User: The target is a bacterial carboxymuconolactone decarboxylase-like domain-containing protein.

Target sequence: MTVRLDPLAAAPSLMKEWQRASLAISGSLDPALAELIEIRSSQINGCANCINMHSTYARERGETEQRIYLLSAWREAPCYTDRERAALGWTEALTRICEGHTHEAAYEALKPHFSEEERVKLTLMINIINGWNRIAVGFGGFVDPAAIKASNKAAANKAAAA

Starting minibinder: MKRKKEFLELIEKFYDLMKTKDRDKAIEYMDLADEFEEKFGDNENYKEVIEFLDRIIFHFFNGQFEPFEAYMDIIGDFIDVLKEVIEEEEEQ

In silico complex, binder last:
């Protein structure tokens, strides 16, 4: 995977603001639910970095391999709660919004399981992970480690000695 | 000497915290990095090191573990050098 642009170097202040907002939004939801949303959106958008990261984090929190493997077919799988299914339906409806509007039914499914505040949180979470998917896929997402070592060690040692 | 000791104390706190790799402390990590900019951002000698702290947080929370570890290694070396400089100044 070739890095096309380093967004933190190119727009550090805006990227820091984006990251802080992202972490605040994801932290406002149940972590297990947030990871399911993040993995599912990332699968739909084809973001390998995001799938790998969030599946790893989910497993570290105790998520099962079965639930991760079946997530792309969650409608047919028996291993999700009704609350999780409602959130996943909303995630798909909004992530695929340009492919056709299924959001009315998906929204009605949310109502028994999520307060109005929680529905906003879910929507912001979906926006955030879709945004990160676009950044990662669009820019390639990686910095060359060899370039990091030579230049940055010299700068750090100079700063320490100063 | 006082500024160097203050920086050392704070950067060791940051380094030790990041070594725990606790994703649930994201806001705490970002607040600590902002504290560096607040206290030391006017010092050109520390500007690049402070940027490396932002890099550590960014790469950690974006699952880019190779860059994360590379910047952590750089900060670890910085801490070792800073300790040696402080010790030499105290012997004078």
């Amino acid at each position: 995977m070739t890095v096309r642009l380093d967004p933190l170097a190119a727009a550090p202040s805006l990227m820091k603001e984006w990251q802080r907002a992202s972490l605040a939004i994801s932290g406002s939801l149940d972590p297990a639910l947030a990871e399911l949303i993040e993995i599912r959106s990332s699968q739909i958008n084809g973001c390998a970095n995001c799938i790998n990261m969030h599946s790893t984090y989910a497993r570290e929190r105790g998520e099962t391999e079965q639930r991760i493997y079946l997530l792309s077919a969650w409608r047919e799988a028996p291993c999700y709660t009704d609350r999780e299914r409602a959130a996943l339906g909303w995630t798909e409806a909004l992530t695929r919004i340009c492919e056709g509007h299924t959001h009315e039914a998906a929204y009605e499914a949310l109502k028994p399981h999520f307060s109005e505040e929680e529905r906003v949180k879910l929507t912001l979470m979906i926006n955030i992970i879709n945004g990160w998917n676009r950044i990662a896929v669009g820019f390639g997402g990686f910095v060359d480690p060899a370039a990091i070592k030579a230049s940055n060690k010299a700068a750090a040692n100079k700063a320490a000695a100063a | 000497m006082k500024r160097k000791k203050e920086f050392l104390e704070l950067i060791e706190k940051f380094y030790d915290l990041m070594k725990t790799k606790d994703r649930d402390k994201a806001i705490e990590y970002m607040d600590l990095a902002d504290e560096f900019e607040e206290k030391f951002g006017d010092n050109e000698n520390y500007k690049e090191v402070i940027e490396f702290l932002d890099r550590i947080i960014f790469h950690f929370f974006n699952g880019q573990f190779e860059p994360f570890e590379a910047y952590m290694d750089i900060i670890g070396d910085f801490i070792d050098v800073l300790k040696e400089v402080i010790e030499e100044e105290e012997e004078q």

Model: Every structure and outcome here is a model's prediction, not an experimental result.

User: Step 1 is D54→K + F60→Y + F78→L. Binder D54 forms a salt bridge with target K16, F60's backbone hydrogen-bonds to target Y57, and F78 rests on target A156, A159 and A160. Can this variant out-bind the starting design?

Model: No, it is predicted to fall far short. Y60 keeps the backbone bond, but K54 loses the salt bridge and L78 no longer reaches target A159. Placing a positive charge near target K16 and shrinking the ring may both contribute.

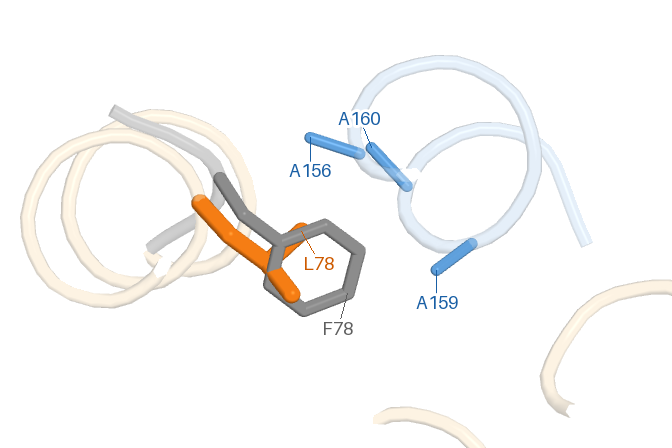
F78→L beside target A156, A159 and A160, with the old side chain gray, the new one orange and target residues blue. Only one of the repeated predictions is pictured each time, with dashes for its possible hydrogen bonds; only those that persist from model to model count as bonds in the text.

User: Step 2 is A26→L, in the binder's second helix, where alanine touches target L23. How would binding shift?

Model: It is predicted to strengthen, so this variant becomes the current lead. L26 still meets target L23, binder I27 joins it, and binder F61 gains contact with target Q19 and S22. The larger nonpolar side chain probably fills out the hydrophobic patch around the target's leucine.

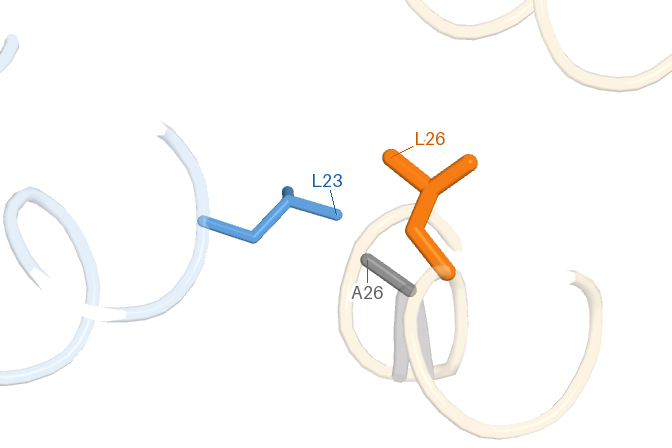
A26→L beside target L23.

User: Step 3 is D54→E + I74→A + V85→I. D54 pairs with target K16, I74 lies against target I148 and N152, and V85 grazes target A160 and A161. Beneficial, detrimental or neutral?

Model: Detrimental, the model predicts. E54 preserves the salt bridge and I85 settles on target A160, but A74 loses target I148, and binder D77's bridge to target K153 disappears. Lost hydrophobic packing at 74 is a plausible cause, though it is not tested alone.

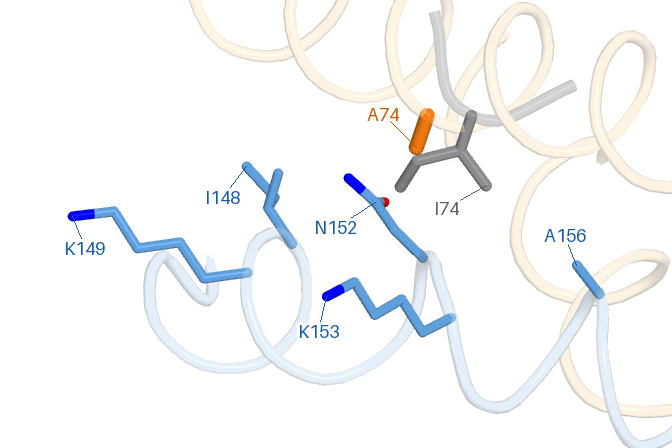
I74→A with target I148, K149, N152, K153 and A156.

User: Step 4 is M30→N + F58→H + A70→Y. M30 lies across target K16, Q19 and R20, F58 contacts target L8 and W132, and A70 meets target P145, I148 and K149. Does this gain affinity?

Model: No, predicted affinity drops sharply, and the model cannot place the binder reliably. Two hydrophobic side chains turn polar while a small one turns bulky, and any of these could disrupt the fit.

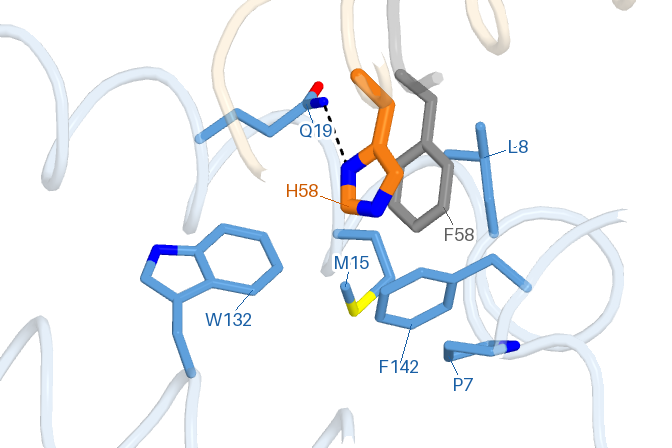
F58→H with target P7, L8, M15, Q19, W132 and F142.

User: Step 5 is K4→I + M30→A + F78→Y. K4 hydrogen-bonds to the backbone of target A162, M30 spans target K16, Q19 and R20, and F78 covers target A156, A159 and A160. Would binding suffer?

Model: Yes, it is expected to suffer. I4 touches target A162 without the hydrogen bond, A30 retains only a backbone bond to target R20, and Y78 loses target A160. Each gives something up, so the cost may be shared.

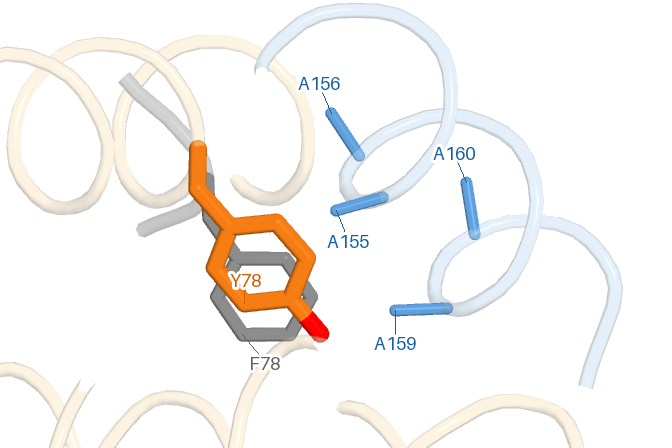
F78→Y with target A155, A156, A159 and A160.

User: Step 6 is F52→H + A70→P + V85→I. F52 sits on target N152 and A156, A70 on target P145, I148 and K149, and V85 skims target A160 and A161. Is this bad news for binding?

Model: Yes, predicted binding weakens. H52 hydrogen-bonds to target N152 and I85 contacts target A160, but P70 makes no stable contact. Salt bridges from binder D73 and D77 to target K149 and K153 also vanish. Proline may distort the binder's fourth helix, which carries both aspartates.

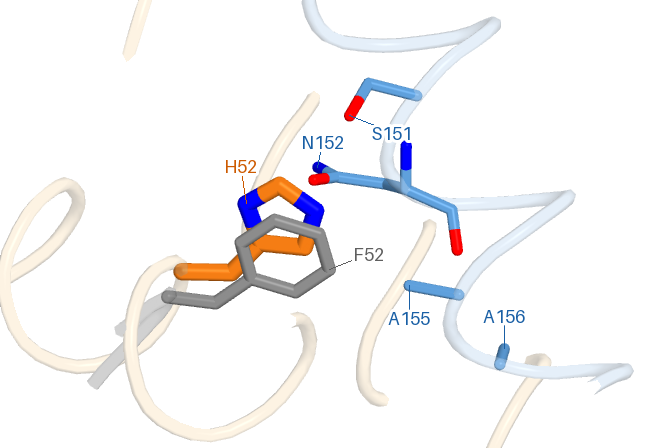
F52→H with target S151, N152, A155 and A156.

User: Step 7 is M30→D + D31→W + G63→W. M30 lies along target K16, Q19 and R20, D31 pairs with that arginine, and G63, in a loop, brushes target M53 and Y57. Can this beat the current lead?

Model: No, it is predicted to bind far more weakly, with no dependable bound structure. Losing methionine's packing, removing the acid at 31 and crowding the loop are all possible reasons.

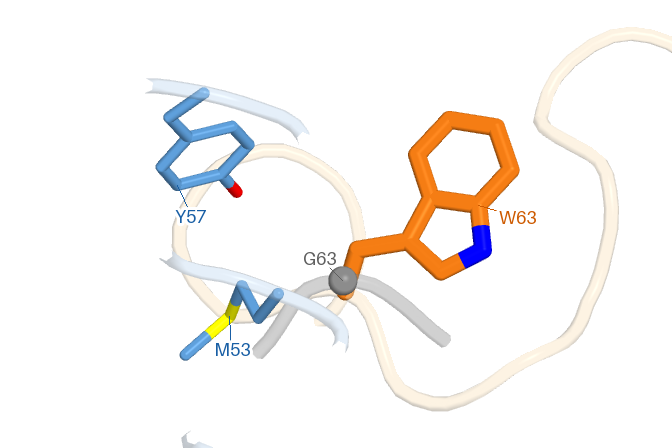
G63→W with target M53 and Y57.

User: Step 8 is E48→D + F60→Y + F65→L. E48 touches target A155, F60's backbone bonds to target Y57, and F65 leans on that same tyrosine. Which way would binding move?

Model: It is predicted to stay about level, and the current lead stands. D48 still touches target A155, while Y60 and L65 largely let go of target Y57. This suggests those tyrosine contacts contribute little.

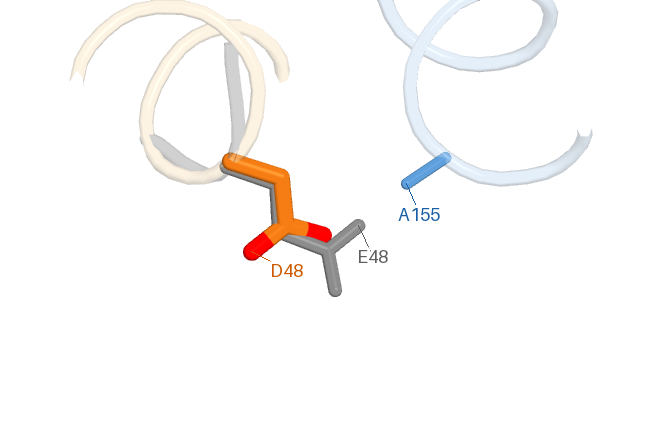
E48→D beside target A155.

User: Step 9 is M30→Q + R55→Y + F58→L. M30 covers target K16, Q19 and R20, R55 forms a salt bridge with target D6 and touches target L8, and F58 meets target L8 and W132. Which label fits: beneficial, detrimental or neutral?

Model: Strongly detrimental in the prediction, which yields no trustworthy binding arrangement. As in step 4, M30 and F58 are replaced together, hinting that one or both anchor the interface. Losing the charge at 55 may add to the cost.

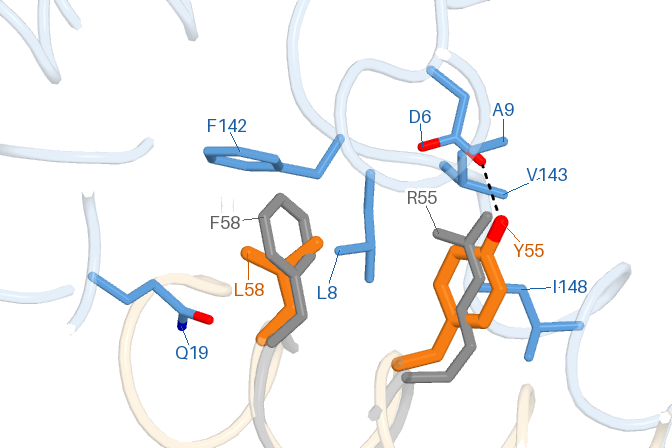
R55→Y + F58→L with target D6, L8, A9, Q19, F142, V143 and I148.

User: Step 10 is R55→H alone, changing the residue that pairs with target D6 and touches target L8. Is this a gain-of-affinity mutation?

Model: No, it reduces predicted affinity. H55 still reaches both residues, but a hydrogen bond replaces the salt bridge, and binder V49 and A70 lose packing elsewhere. In this background, the shorter, mostly uncharged histidine seems an incomplete substitute for arginine.

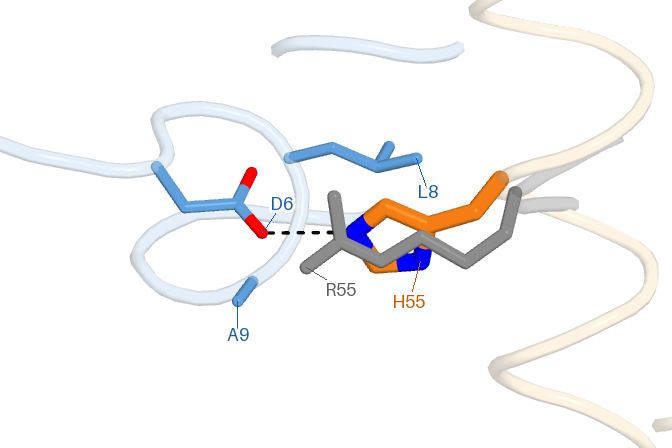
R55→H with target D6, L8 and A9.

User: Step 11 is F58→Y, in the binder's third helix, where the ring contacts target L8 and W132. Would that hurt binding?

Model: No, predicted binding holds about steady, so the mutation is not carried forward. Y58 keeps both contacts and adds target Q19, while binder F60's backbone bond to target Y57 goes. Retaining the aromatic ring probably preserves what matters here.

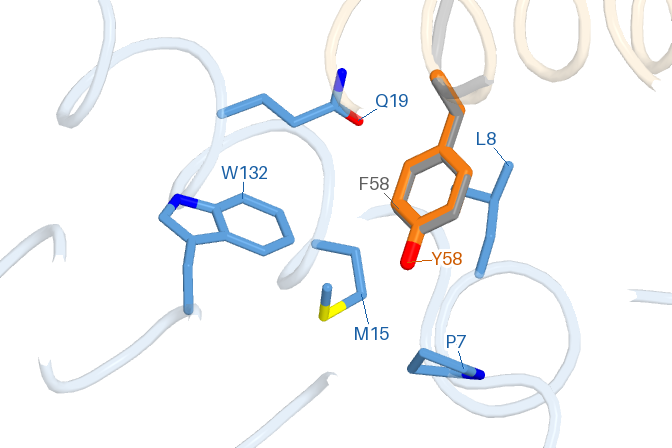
F58→Y with target P7, L8, M15, Q19 and W132.

User: Step 12 is M30→E alone. The methionine lies over target K16, Q19 and R20. Is that bad news?

Model: Yes, modelled binding suffers, even though E30 gains a salt bridge to target R20 and a hydrogen bond to target Q19. It loses contact with target K16. Methionine's long nonpolar chain probably suits the carbon stretches of these side chains better than a charge that must shed water, and better than the polar or short replacements tried earlier.

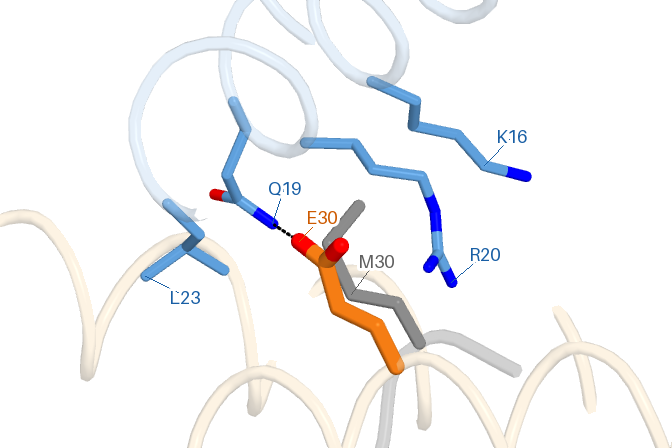
M30→E with target K16, Q19, R20 and L23.

User: Step 13 is D31→E + G63→F + L82→V. D31 pairs with target R20, G63 grazes target M53 and Y57, and L82 touches target A160. Can this variant outdo the current lead?

Model: No, it falls short in the prediction. F63 spreads over target N52, M53, T56 and Y57, and V82 keeps target A160, but E31 loses the salt bridge despite keeping its charge. The longer acid may be poorly aligned, or the new ring may shift the binder.

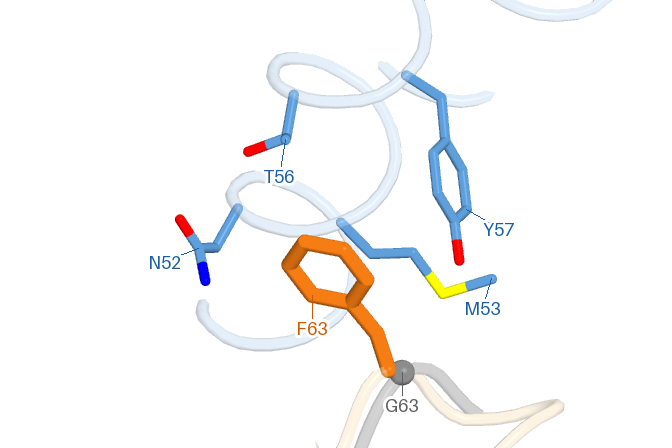
G63→F with target N52, M53, T56 and Y57.

User: Step 14 is R23→Q + F61→I + Q64→W. Binder R23 touches target Y57, F61 nestles against target Q19, S22, L23 and W132, and Q64 lightly meets target N49 and F142. How would binding change?

Model: It is predicted to weaken greatly. Q23 stays on target Y57, and W64 hydrogen-bonds to target N49 while contacting target G141 and F142, but I61 keeps only target Q19. Losing the broad ring at 61 is a likely contributor, though the mutations are not separated.

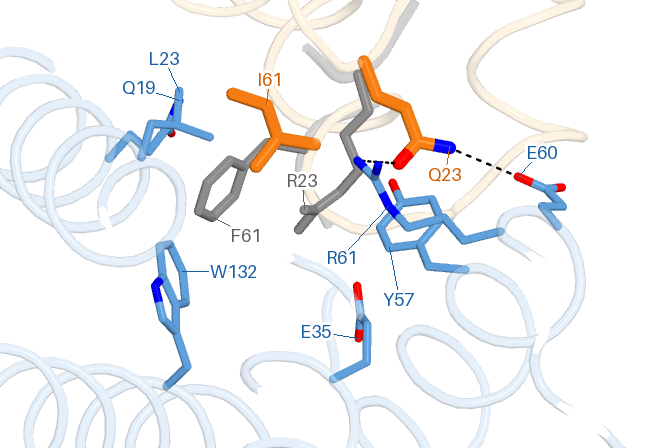
F61→I + R23→Q with target Q19, L23, E35, Y57, E60, R61 and W132.

User: Step 15 is F52→M + R55→H + V81→N. F52 rests on target N152 and A156, R55 engages target D6 and L8, and V81 touches target A160. Beneficial, detrimental or neutral?

Model: Beneficial, by the prediction, and this becomes the current lead. M52 stays on target N152, H55 hydrogen-bonds to target D6 and contacts target L8 and A9, and N81 makes a new hydrogen bond to target N157. Since R55→H alone fares worse, the gain presumably depends on M52, N81 or the combination. Asparagine's amide is a natural partner for another asparagine, but its share is unknown.

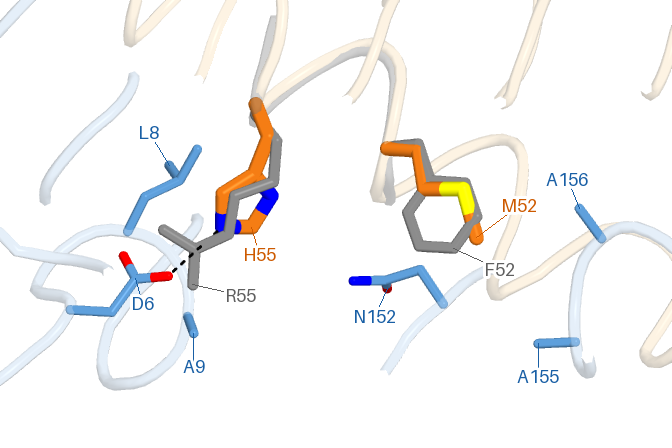
R55→H + F52→M with target D6, L8, A9, N152, A155 and A156.

User: Step 16 is N62→M. The asparagine's backbone hydrogen-bonds to target N49. Does affinity improve?

Model: No, predicted affinity is about unchanged, and N62 stays. M62 keeps the bond, which needs no particular side chain, and adds packing against target W132 and F142. Binder F61 loses target S22, but the contacts do not clearly explain the tie.

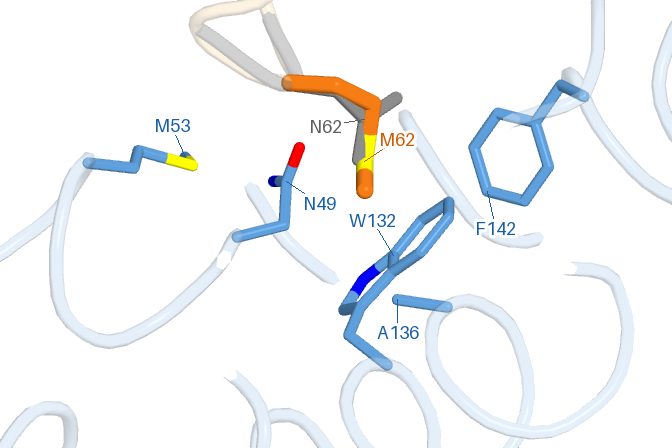
N62→M with target N49, M53, W132, A136 and F142.

User: Step 17 is G63→M. This loop glycine only brushes target N49, M53 and Y57. Would binding suffer?

Model: Yes, the model expects it to. M63 presses against target M53, T56 and Y57, but binder N62 loses its backbone bond to target N49. With tryptophan and phenylalanine also appearing in weaker predicted binders, the loop probably needs glycine's small size or flexibility.

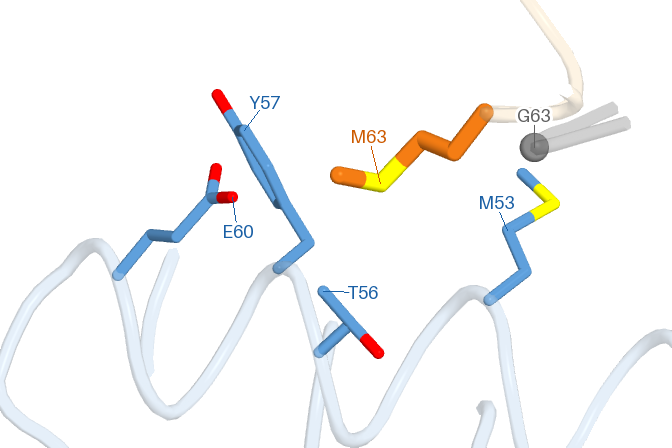
G63→M with target M53, T56, Y57 and E60.

User: Which design comes out best, and what does this target want?

Model: The step 15 design, carrying A26→L + F52→M + R55→H + V81→N, has a confidently modelled interface and is predicted to bind far better than the start.

Final sequence: MKRKKEFLELIEKFYDLMKTKDRDKLIEYMDLADEFEEKFGDNENYKEVIEMLDHIIFHFFNGQFEPFEAYMDIIGDFIDNLKEVIEEEEEQ

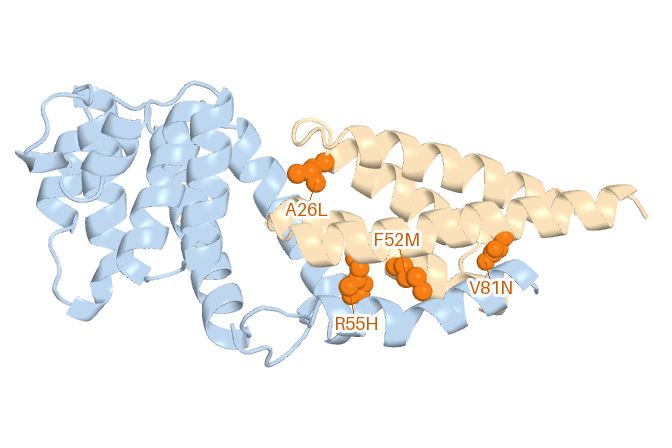
The final complex, with the target pale blue, the binder pale orange and side chains that differ from the start as orange spheres.

The predictions favor nonpolar packing by binder L26 on target L23 and by M30 across target K16, Q19 and R20, each supported by a single mutation. They also appear to favor aromatic rings at binder 58 and 61 around target W132, with tyrosine tolerated at 58. Grouped mutations suggest keeping binder I74 against target I148, F78 on the target's alanine-rich helix, and aspartates at 31 and 54 facing target R20 and K16. Binder M52, H55 and N81 are favored as a set.

The predictions disfavor polar or short residues at binder 30 and bulk at 63, and less certainly lysine at 54 and proline at 70. Extra contacts alone are no guarantee: a new salt bridge or a larger side chain can lower predicted affinity when it displaces an existing fit.